The binder covers a mixed surface on the FeoA-like domain protein of a Petrotogaceae ferrous iron transporter: a stretch of strands with exposed hydrophobic side chains, a loop carrying prolines and a phenylalanine, and a rim of charged residues. It is an 80-residue minibinder, and it lays two helices across this patch.

Target sequence: MIIPLSSMTQGCSGKIVRYELDEDTKERLISMGLIIGKEIELVHISPFNDPFVYKIEDNKIMLRKSEASKIYVEISEEIIPLLNAKCGKYKVLSCNGGPFFLNKMKNNGIEPGNEIEVLENKGKITIKSLDKIFIIGKGQAKKIICKKEG

Starting binder: SMRLFQEENLRGMQVIKDFLETALPSATISQAEHILDIAKEYKERLEEMFKNYPKMRKELRRIIEKLISIVEEAIKEKKQ

Here is the predicted structure of the unmutated complex.
Amino acid sequence: MIIPLSSMTQGCSGKIVRYELDEDTKERLISMGLIIGKEIELVHISPFNDPFVYKIEDNKIMLRKSEASKIYVEISEEIIPLLNAKCGKYKVLSCNGGPFFLNKMKNNGIEPGNEIEVLENKGKITIKSLDKIFIIGKGQAKKIICKKEG
Amino acid sequence: SMRLFQEENLRGMQVIKDFLETALPSATISQAEHILDIAKEYKERLEEMFKNYPKMRKELRRIIEKLISIVEEAIKEKKQ
């Protein structure tokens, strides 16, 4: 799947495949290590969705949204809302909600970086996490972004 | 609430500060000028978002201005 760099989920990586930038901007970004074929990770999104901080190898770079939206990456892994997850193992990438929601999810082992298993998705989602089984409603599941584990 | 937005921006600026500490020493003048432009654009967004909340705006302005000054000083040193 090929998406703009600005559309990546925080903590996810992809391979740089092309630019749609003017020559001066392209040359500057290449000098900073934004080279076709390199893996790039989204480290941080500022609150205004601008700027973005990325990581390539051991170097961090800062990009404007206008630049990040014109650089394309290939994502080899399926990244979906938990709402749409089929049965299988997933890594939680983000939980998007207020402090009460985040604390409730954390208490159930649902937080960024943790592995969960979807046992059933039929209107409500049955999750295994930390050797416990929970049922999560649609409204909660759409706020949780996950990556399918191989 | 605007307090949550203020807190998110404070955290975001800490990430920018940490980025500057690792990236500026080896940055070229062109790379540092790119960072400066981004920081100034971020300041403008802060000013606009908090225009009706002067106490929060003043606190956030003080912090982003420090970050901008760090980049400006780095550029000045690299040109000498």
């Amino acid at each position: 799947m090929i998406i703009p760099l600005s559309s990546m989920t925080q903590g996810c990586s992809g391979k740089i495949v092309r630019y749609e930038l003017d020559e001066d901007t392209k040359e500057r970004l290449i000098s900073m290590g934004l080279i076709i074929g390199k893996e790039i990770e989204l480290v941080h999104i500022s609150p205004f969705n601008d700027p973005f901080v990325y990581k390539i190898e051991d170097n961090k770079i800062m990009l404007r949204k206008s630049e990040a939206s014109k650089i394309y990456v290939e994502i080899s892994e399926e990244i979906i809302p938990l709402l749409n997850a089929k049965c299988g193992k997933y890594k939680v990438l983000s939980c998007n909600g207020g402090p009460f929601f985040l604390n409730k999810m954390k208490n159930n082992g649902i937080e960024p970086g943790n592995e969960i298993e979807v046992l059933e998705n039929k209107g409500k989602i049955t999750i295994k996490s930390l050797d416990k089984i929970f049922i999560i409603g649609k409204g909660q599941a759409k706020k949780i972004i996950c990556k399918k584990e191989g | 609430s605007m307090r949550l937005f203020q807190e998110e921006n404070l955290r975001g600026m800490q990430v920018i500060k940490d980025f500057l500490e690792t990236a500026l020493p080896s940055a070229t003048i062109s790379q540092a000028e790119h960072i400066l432009d981004i920081a100034k654009e971020y300041k403008e967004r802060l000013e606009e978002m908090f225009k009706n909340y002067p106490k929060m705006r003043k606190e956030l302005r003080r912090i982003i201005e420090k970050l901008i000054s760090i980049v400006e000083e780095a550029i000045k040193e690299k040109k000498q």

All structures here, and every call on whether binding rises or falls, come from computation and have not been checked by experiment. Each mutant changes one binder residue in the current lead, which at first is the starting design.

## Mutant 1: T22E

T22, on the binder's first helix, has no steady contact with the target. Glutamate here scores above the starting design, so T22E becomes the current lead. E22 packs against target K60 and forms a salt bridge with it, and this new charge pair is the likely gain.

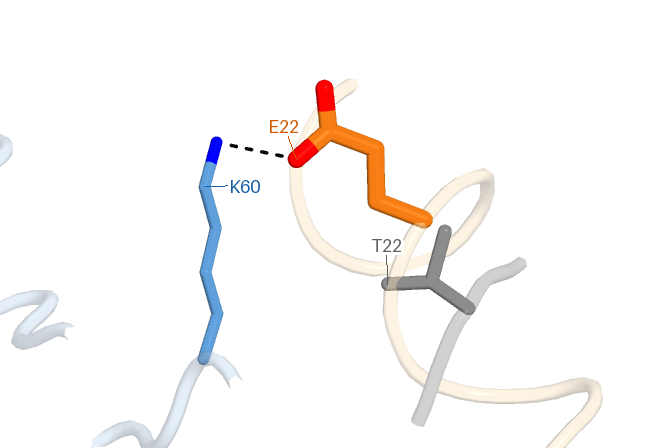
T22E beside target K60, with the old side chain in gray, the new one in orange and the target in blue. Each close-up shows one of several predicted models, with close polar atoms joined by dashes; the description keeps to bonds found in a majority of the models.

## Mutant 2: E41R

On the second helix, E41 lies against target R64 in a salt bridge. The arginine mutant is a far poorer predicted binder. It yields no reliable model of the complex, but swapping an attraction for two neighboring positive charges is a plausible cause.

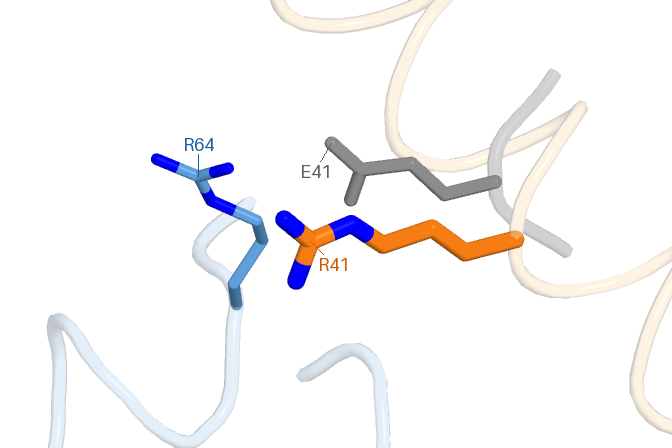
E41R with target R64.

## Mutant 3: F19Y

Binder F19 rests on target strand residues V53, K60, I61 and M62. Tyrosine scores about level with it, so F19 stays. Y19 adds a hydrogen bond to the M62 backbone but loses V53, changes that may cancel out.

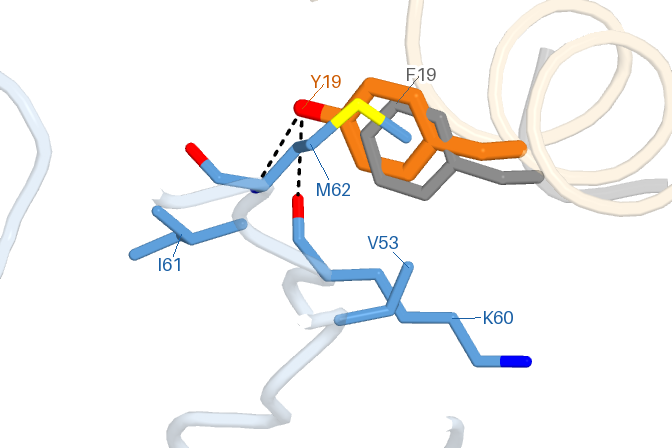
F19Y with target V53, K60, I61 and M62.

## Mutant 4: E8I

E8, early in the first helix, touches P47 and F48 in the target loop. Isoleucine is expected to hurt binding. I8 keeps only P47, perhaps because a short, branched side chain cannot match the reach of glutamate.

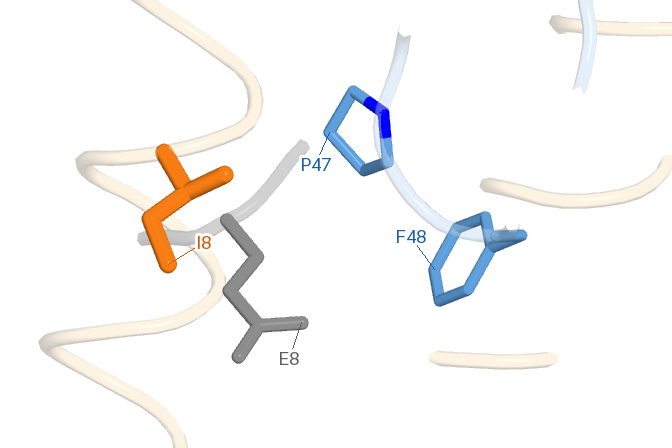
E8I near target P47 and F48.

## Mutant 5: M49W

M49 on the second helix leans on target F48. With tryptophan, the design falls far below the current lead and has no dependable pose. A bulky, rigid ring may not fit where flexible methionine can bend around the phenylalanine.

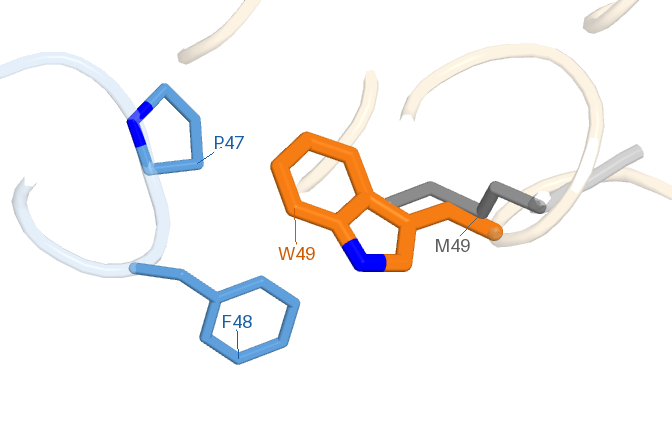
M49W near target P47 and F48.

## Mutant 6: D37Y

In the current lead, binder D37 only grazes target R64. Tyrosine is expected to hurt badly, and the mutant cannot be placed on the target with confidence. So light a contact explains little, though crowding or the loss of negative charge near R64 could contribute.

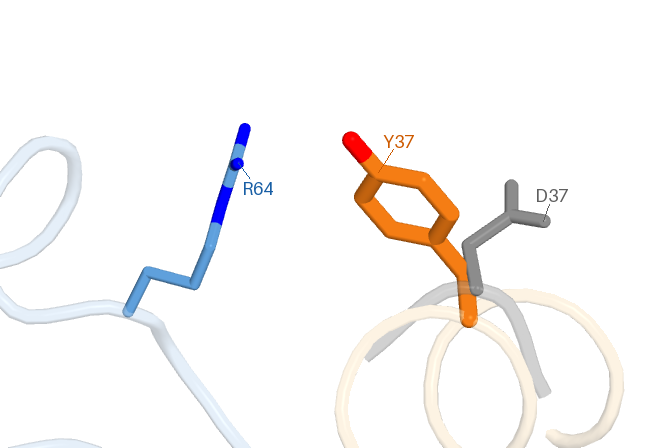
D37Y with target R64.

## Mutant 7: I38V

I38, on the second helix, nestles among target P51, M62, L63 and R64. Valine makes a much poorer predicted binder, with no trustworthy pose. It is only one carbon smaller, which suggests that this hydrophobic site needs to be filled closely.

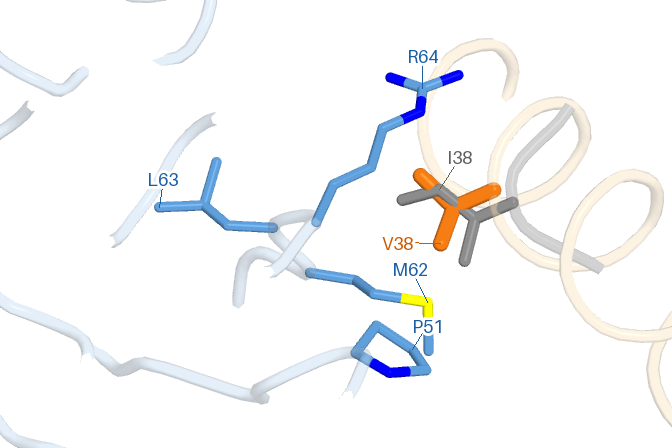
I38V among target P51, M62, L63 and R64.

## Mutant 8: R45N

Binder R45 forms a salt bridge with target D50 and a hydrogen bond to its backbone. The asparagine mutant scores below the current lead. N45 holds no lasting contact, probably because it is too short to reach the loop and has no charge to attract D50.

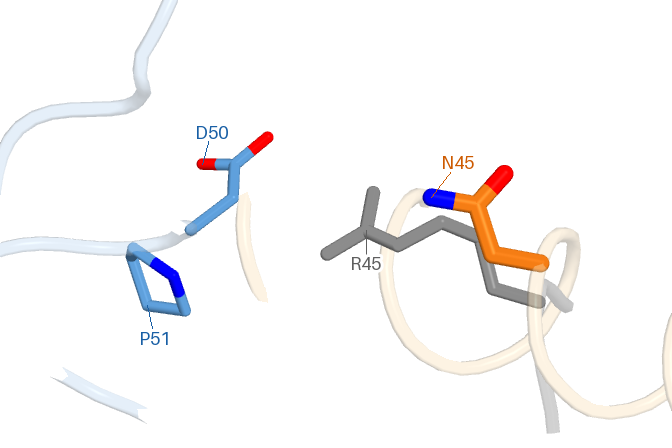
R45N with target D50 and P51.

## Mutant 9: E41H

Histidine now replaces binder E41, the salt bridge partner of target R64. The mutation is expected to help, and it joins T22E in the current lead. H41 still packs against R64, while binder D37 takes up the salt bridge. The ring may give the arginine a flat surface to lie on while the nearby acid balances its charge.

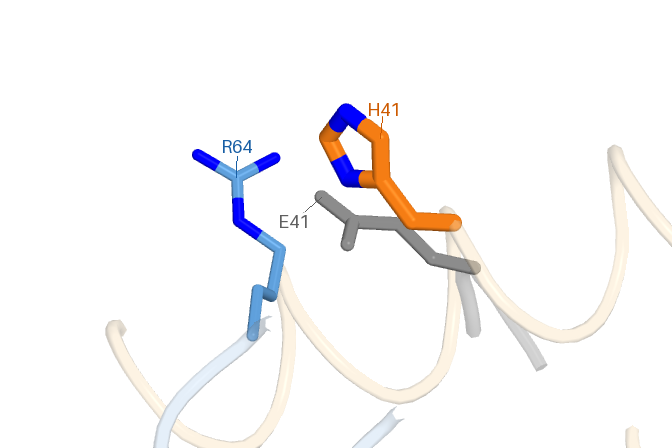
E41H with target R64.

## Mutant 10: S30G

S30, on the second helix, just brushes target R28. Glycine gives a poorer predicted binder. That faint contact disappears, as does the hydrogen bond from binder R45 to the target D50 backbone. Glycine's flexibility may loosen the helix, which could matter more than the lost touch.

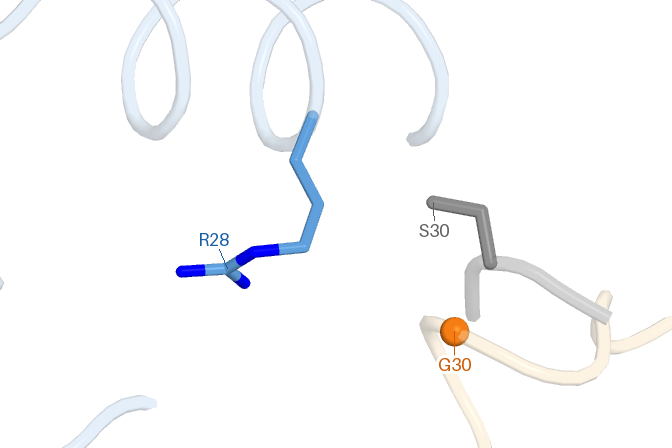
S30G near target R28.

## Mutant 11: E22Q

Binder E22, paired with target K60, becomes glutamine, which is similar in shape but neutral. This mutant scores far below the current lead. Q22 loses the salt bridge and hardly meets K60, pointing to negative charge as the useful feature at this position.

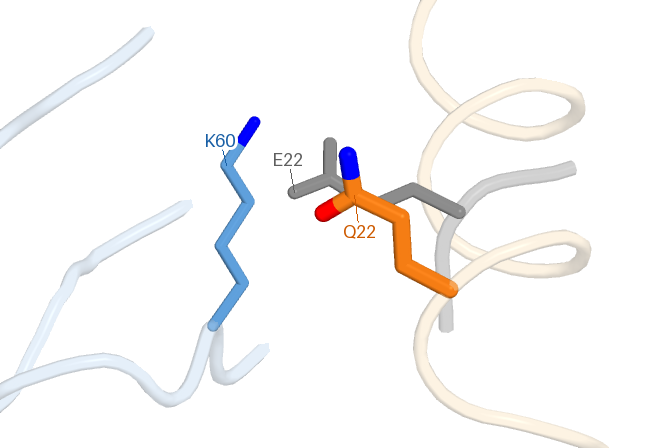
E22Q beside target K60.

## Mutant 12: N9L

N9, on the first helix, makes only glancing contact with target F48. Leucine is expected to hurt considerably. Yet L9 packs against both P47 and F48, while binder E8 loses F48 and binder R45 loses its hydrogen bond to the target backbone. These mixed changes do not explain so large a drop.

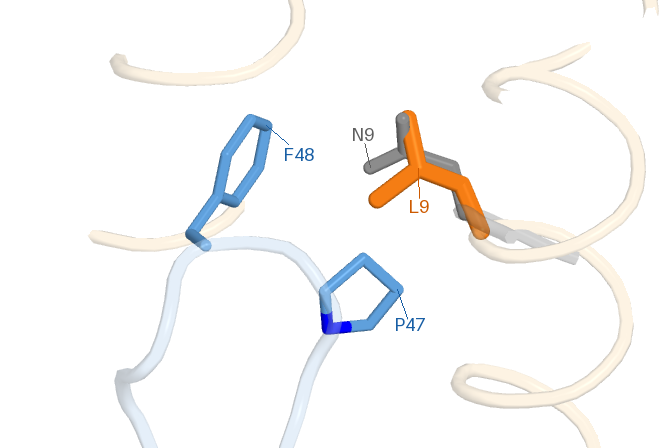
N9L near target P47 and F48, with the old binder laid onto the new pose.

## Mutant 13: H41Q

Binder H41, which lies against target R64, is changed to glutamine. The result is a far poorer predicted binder, and Q41 scarcely reaches R64. Glutamine has neither glutamate's charge nor histidine's ring, so it may lack a good way to hold the arginine.

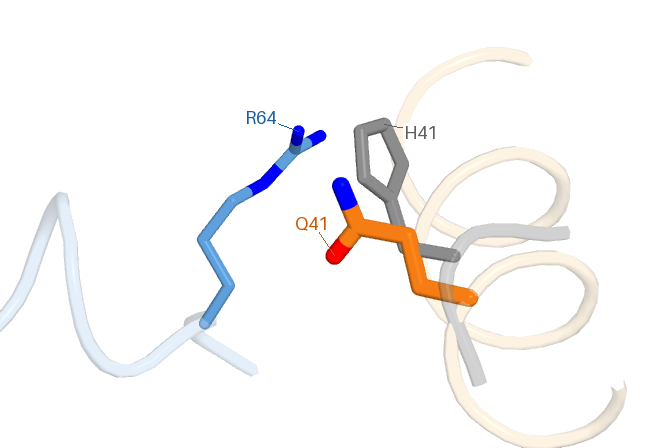
H41Q with target R64.

## Mutant 14: G12F

G12, in the first helix, has no side chain and only skims target P47. Phenylalanine scores above the current lead and is carried forward with T22E/E41H. Its ring packs against target I45, S46, P47 and P51, and binder F5 and N9 also pick up P47. Although a few contacts are lost elsewhere, filling empty space beside the loop likely outweighs them.

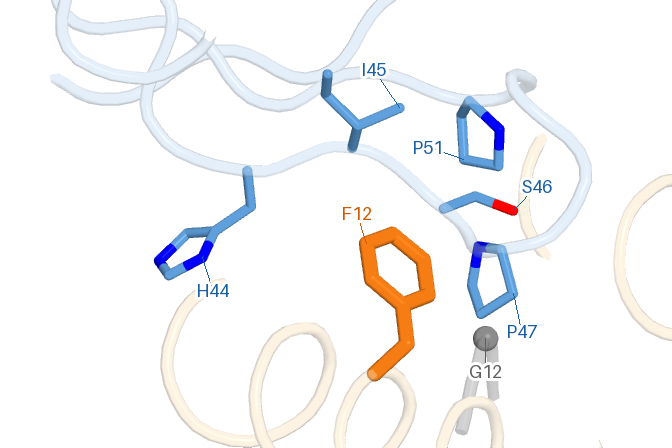
G12F with target H44, I45, S46, P47 and P51.

## Mutant 15: I38F

Phenylalanine takes the place of binder I38 amid target P51, M62, L63 and R64. This mutation is expected to hurt. Both F38 and binder F12 lose touch with P51, and binder H34 lets go of target E67, as though the larger ring displaces its neighbors.

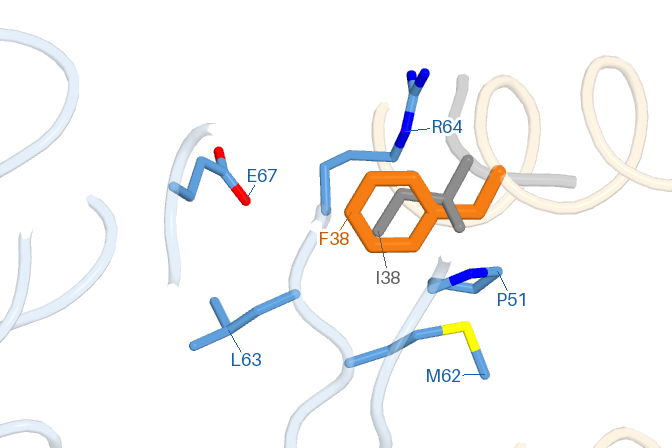
I38F with target P51, M62, L63, R64 and E67.

## Mutant 16: S30Q

Binder S30, at the fringe of target R28, becomes glutamine. Predicted binding is essentially unchanged, and serine stays. Q30 touches R28 just as lightly, which fits the idea that glycine's cost at this position comes from the backbone.

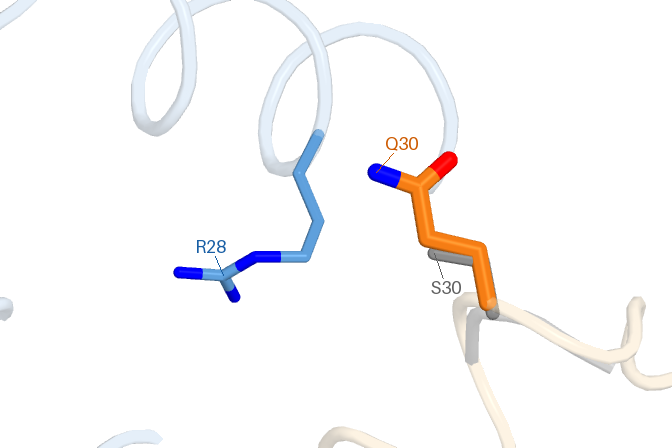
S30Q near target R28.

## Mutant 17: I38W

Binder I38, packed against target P51, M62, L63 and R64, is replaced by tryptophan. The mutant scores far below the current lead. W38 loses L63, and binder F5 comes away from target P47 and F48. With one smaller and two larger replacements all faring worse, the site seems to suit isoleucine's size and shape.

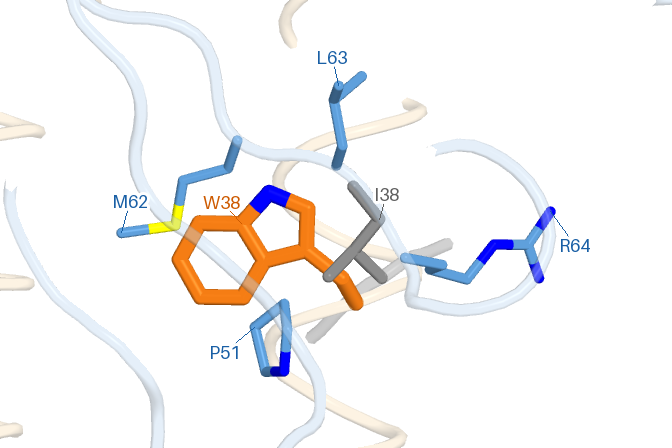
I38W among target P51, M62, L63 and R64.

## Mutant 18: L46F

L46, on the second helix, sits against target F48. Phenylalanine is expected neither to help nor to hurt, so leucine remains. F46 makes the same contact, and an aromatic ring apparently adds little to it.

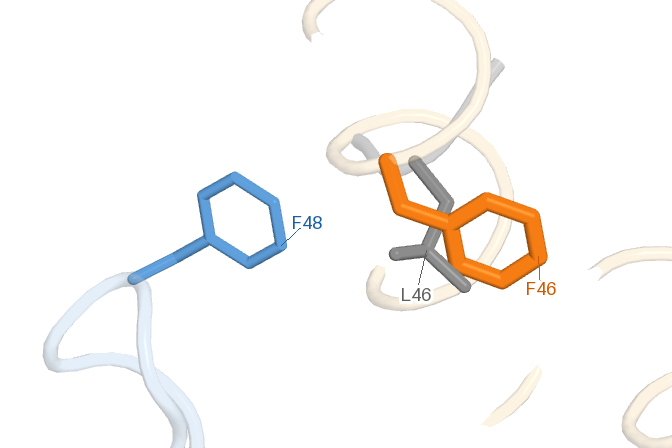
L46F beside target F48.

## Mutant 19: F12L

Binder F12 spans target I45, S46, P47 and P51. Leucine in its place makes a much poorer predicted binder. L12 retains only P51, suggesting that hydrophobicity alone is not enough and that it takes the breadth of a ring to cover this surface.

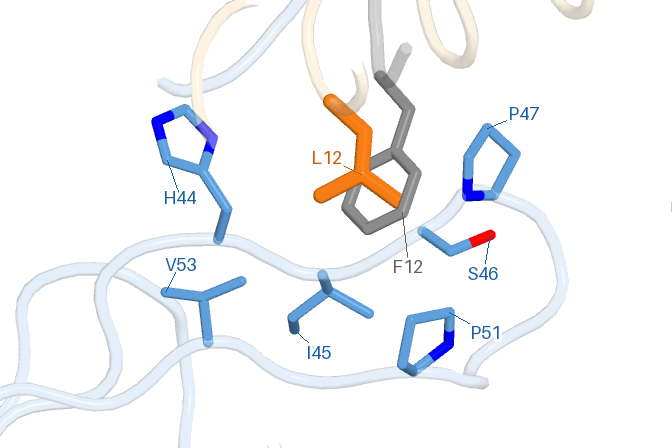
F12L with target H44, I45, S46, P47, P51 and V53.

## The best design

T22E/E41H/G12F is the best design of the series. It scores far above the start, and its interface is modelled with confidence.

Final binder: SMRLFQEENLRFMQVIKDFLEEALPSATISQAEHILDIAKHYKERLEEMFKNYPKMRKELRRIIEKLISIVEEAIKEKKQ

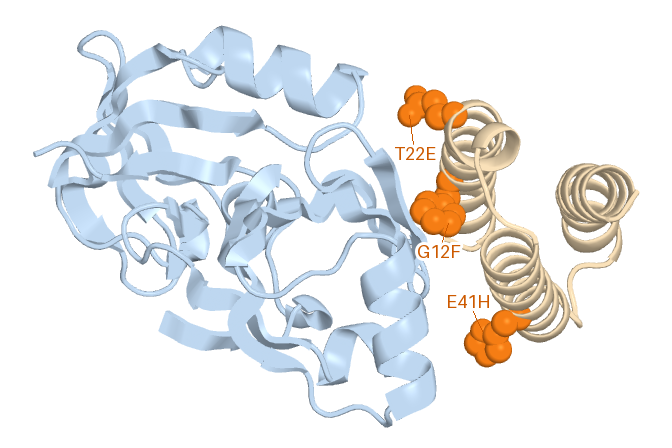
The final complex, with the target in pale blue, the binder in pale orange and the side chains of T22E/E41H/G12F as orange spheres.

## What this target wants

The predictions favor a closely fitted hydrophobic center. On the binder, that means phenylalanine at 12 against the target's I45 to P51 stretch, isoleucine at 38 among target P51, M62, L63 and R64, and phenylalanine or tyrosine at 19 over the strands. Target F48 is surrounded by binder F5, Y42, R45, L46 and M49. Position 46 accepts leucine or phenylalanine, while arginine is preferred to asparagine at 45.

Around the rim, the predictions favor glutamate at 22 for target K60, and histidine at 41 with aspartate kept at 37 near target R64. Binder H34 hydrogen bonds to target R28 and E67 in the final model, though no mutant tests it.

They argue against a positive charge or glutamine at 41, a neutral residue at 22, resizing 38, shrinking 12, bulky rings at 37 or 49, and glycine at 30. Hydrophobic replacements at 8 and 9 also score lower, so added nonpolar surface is expected to help only where its shape matches the target.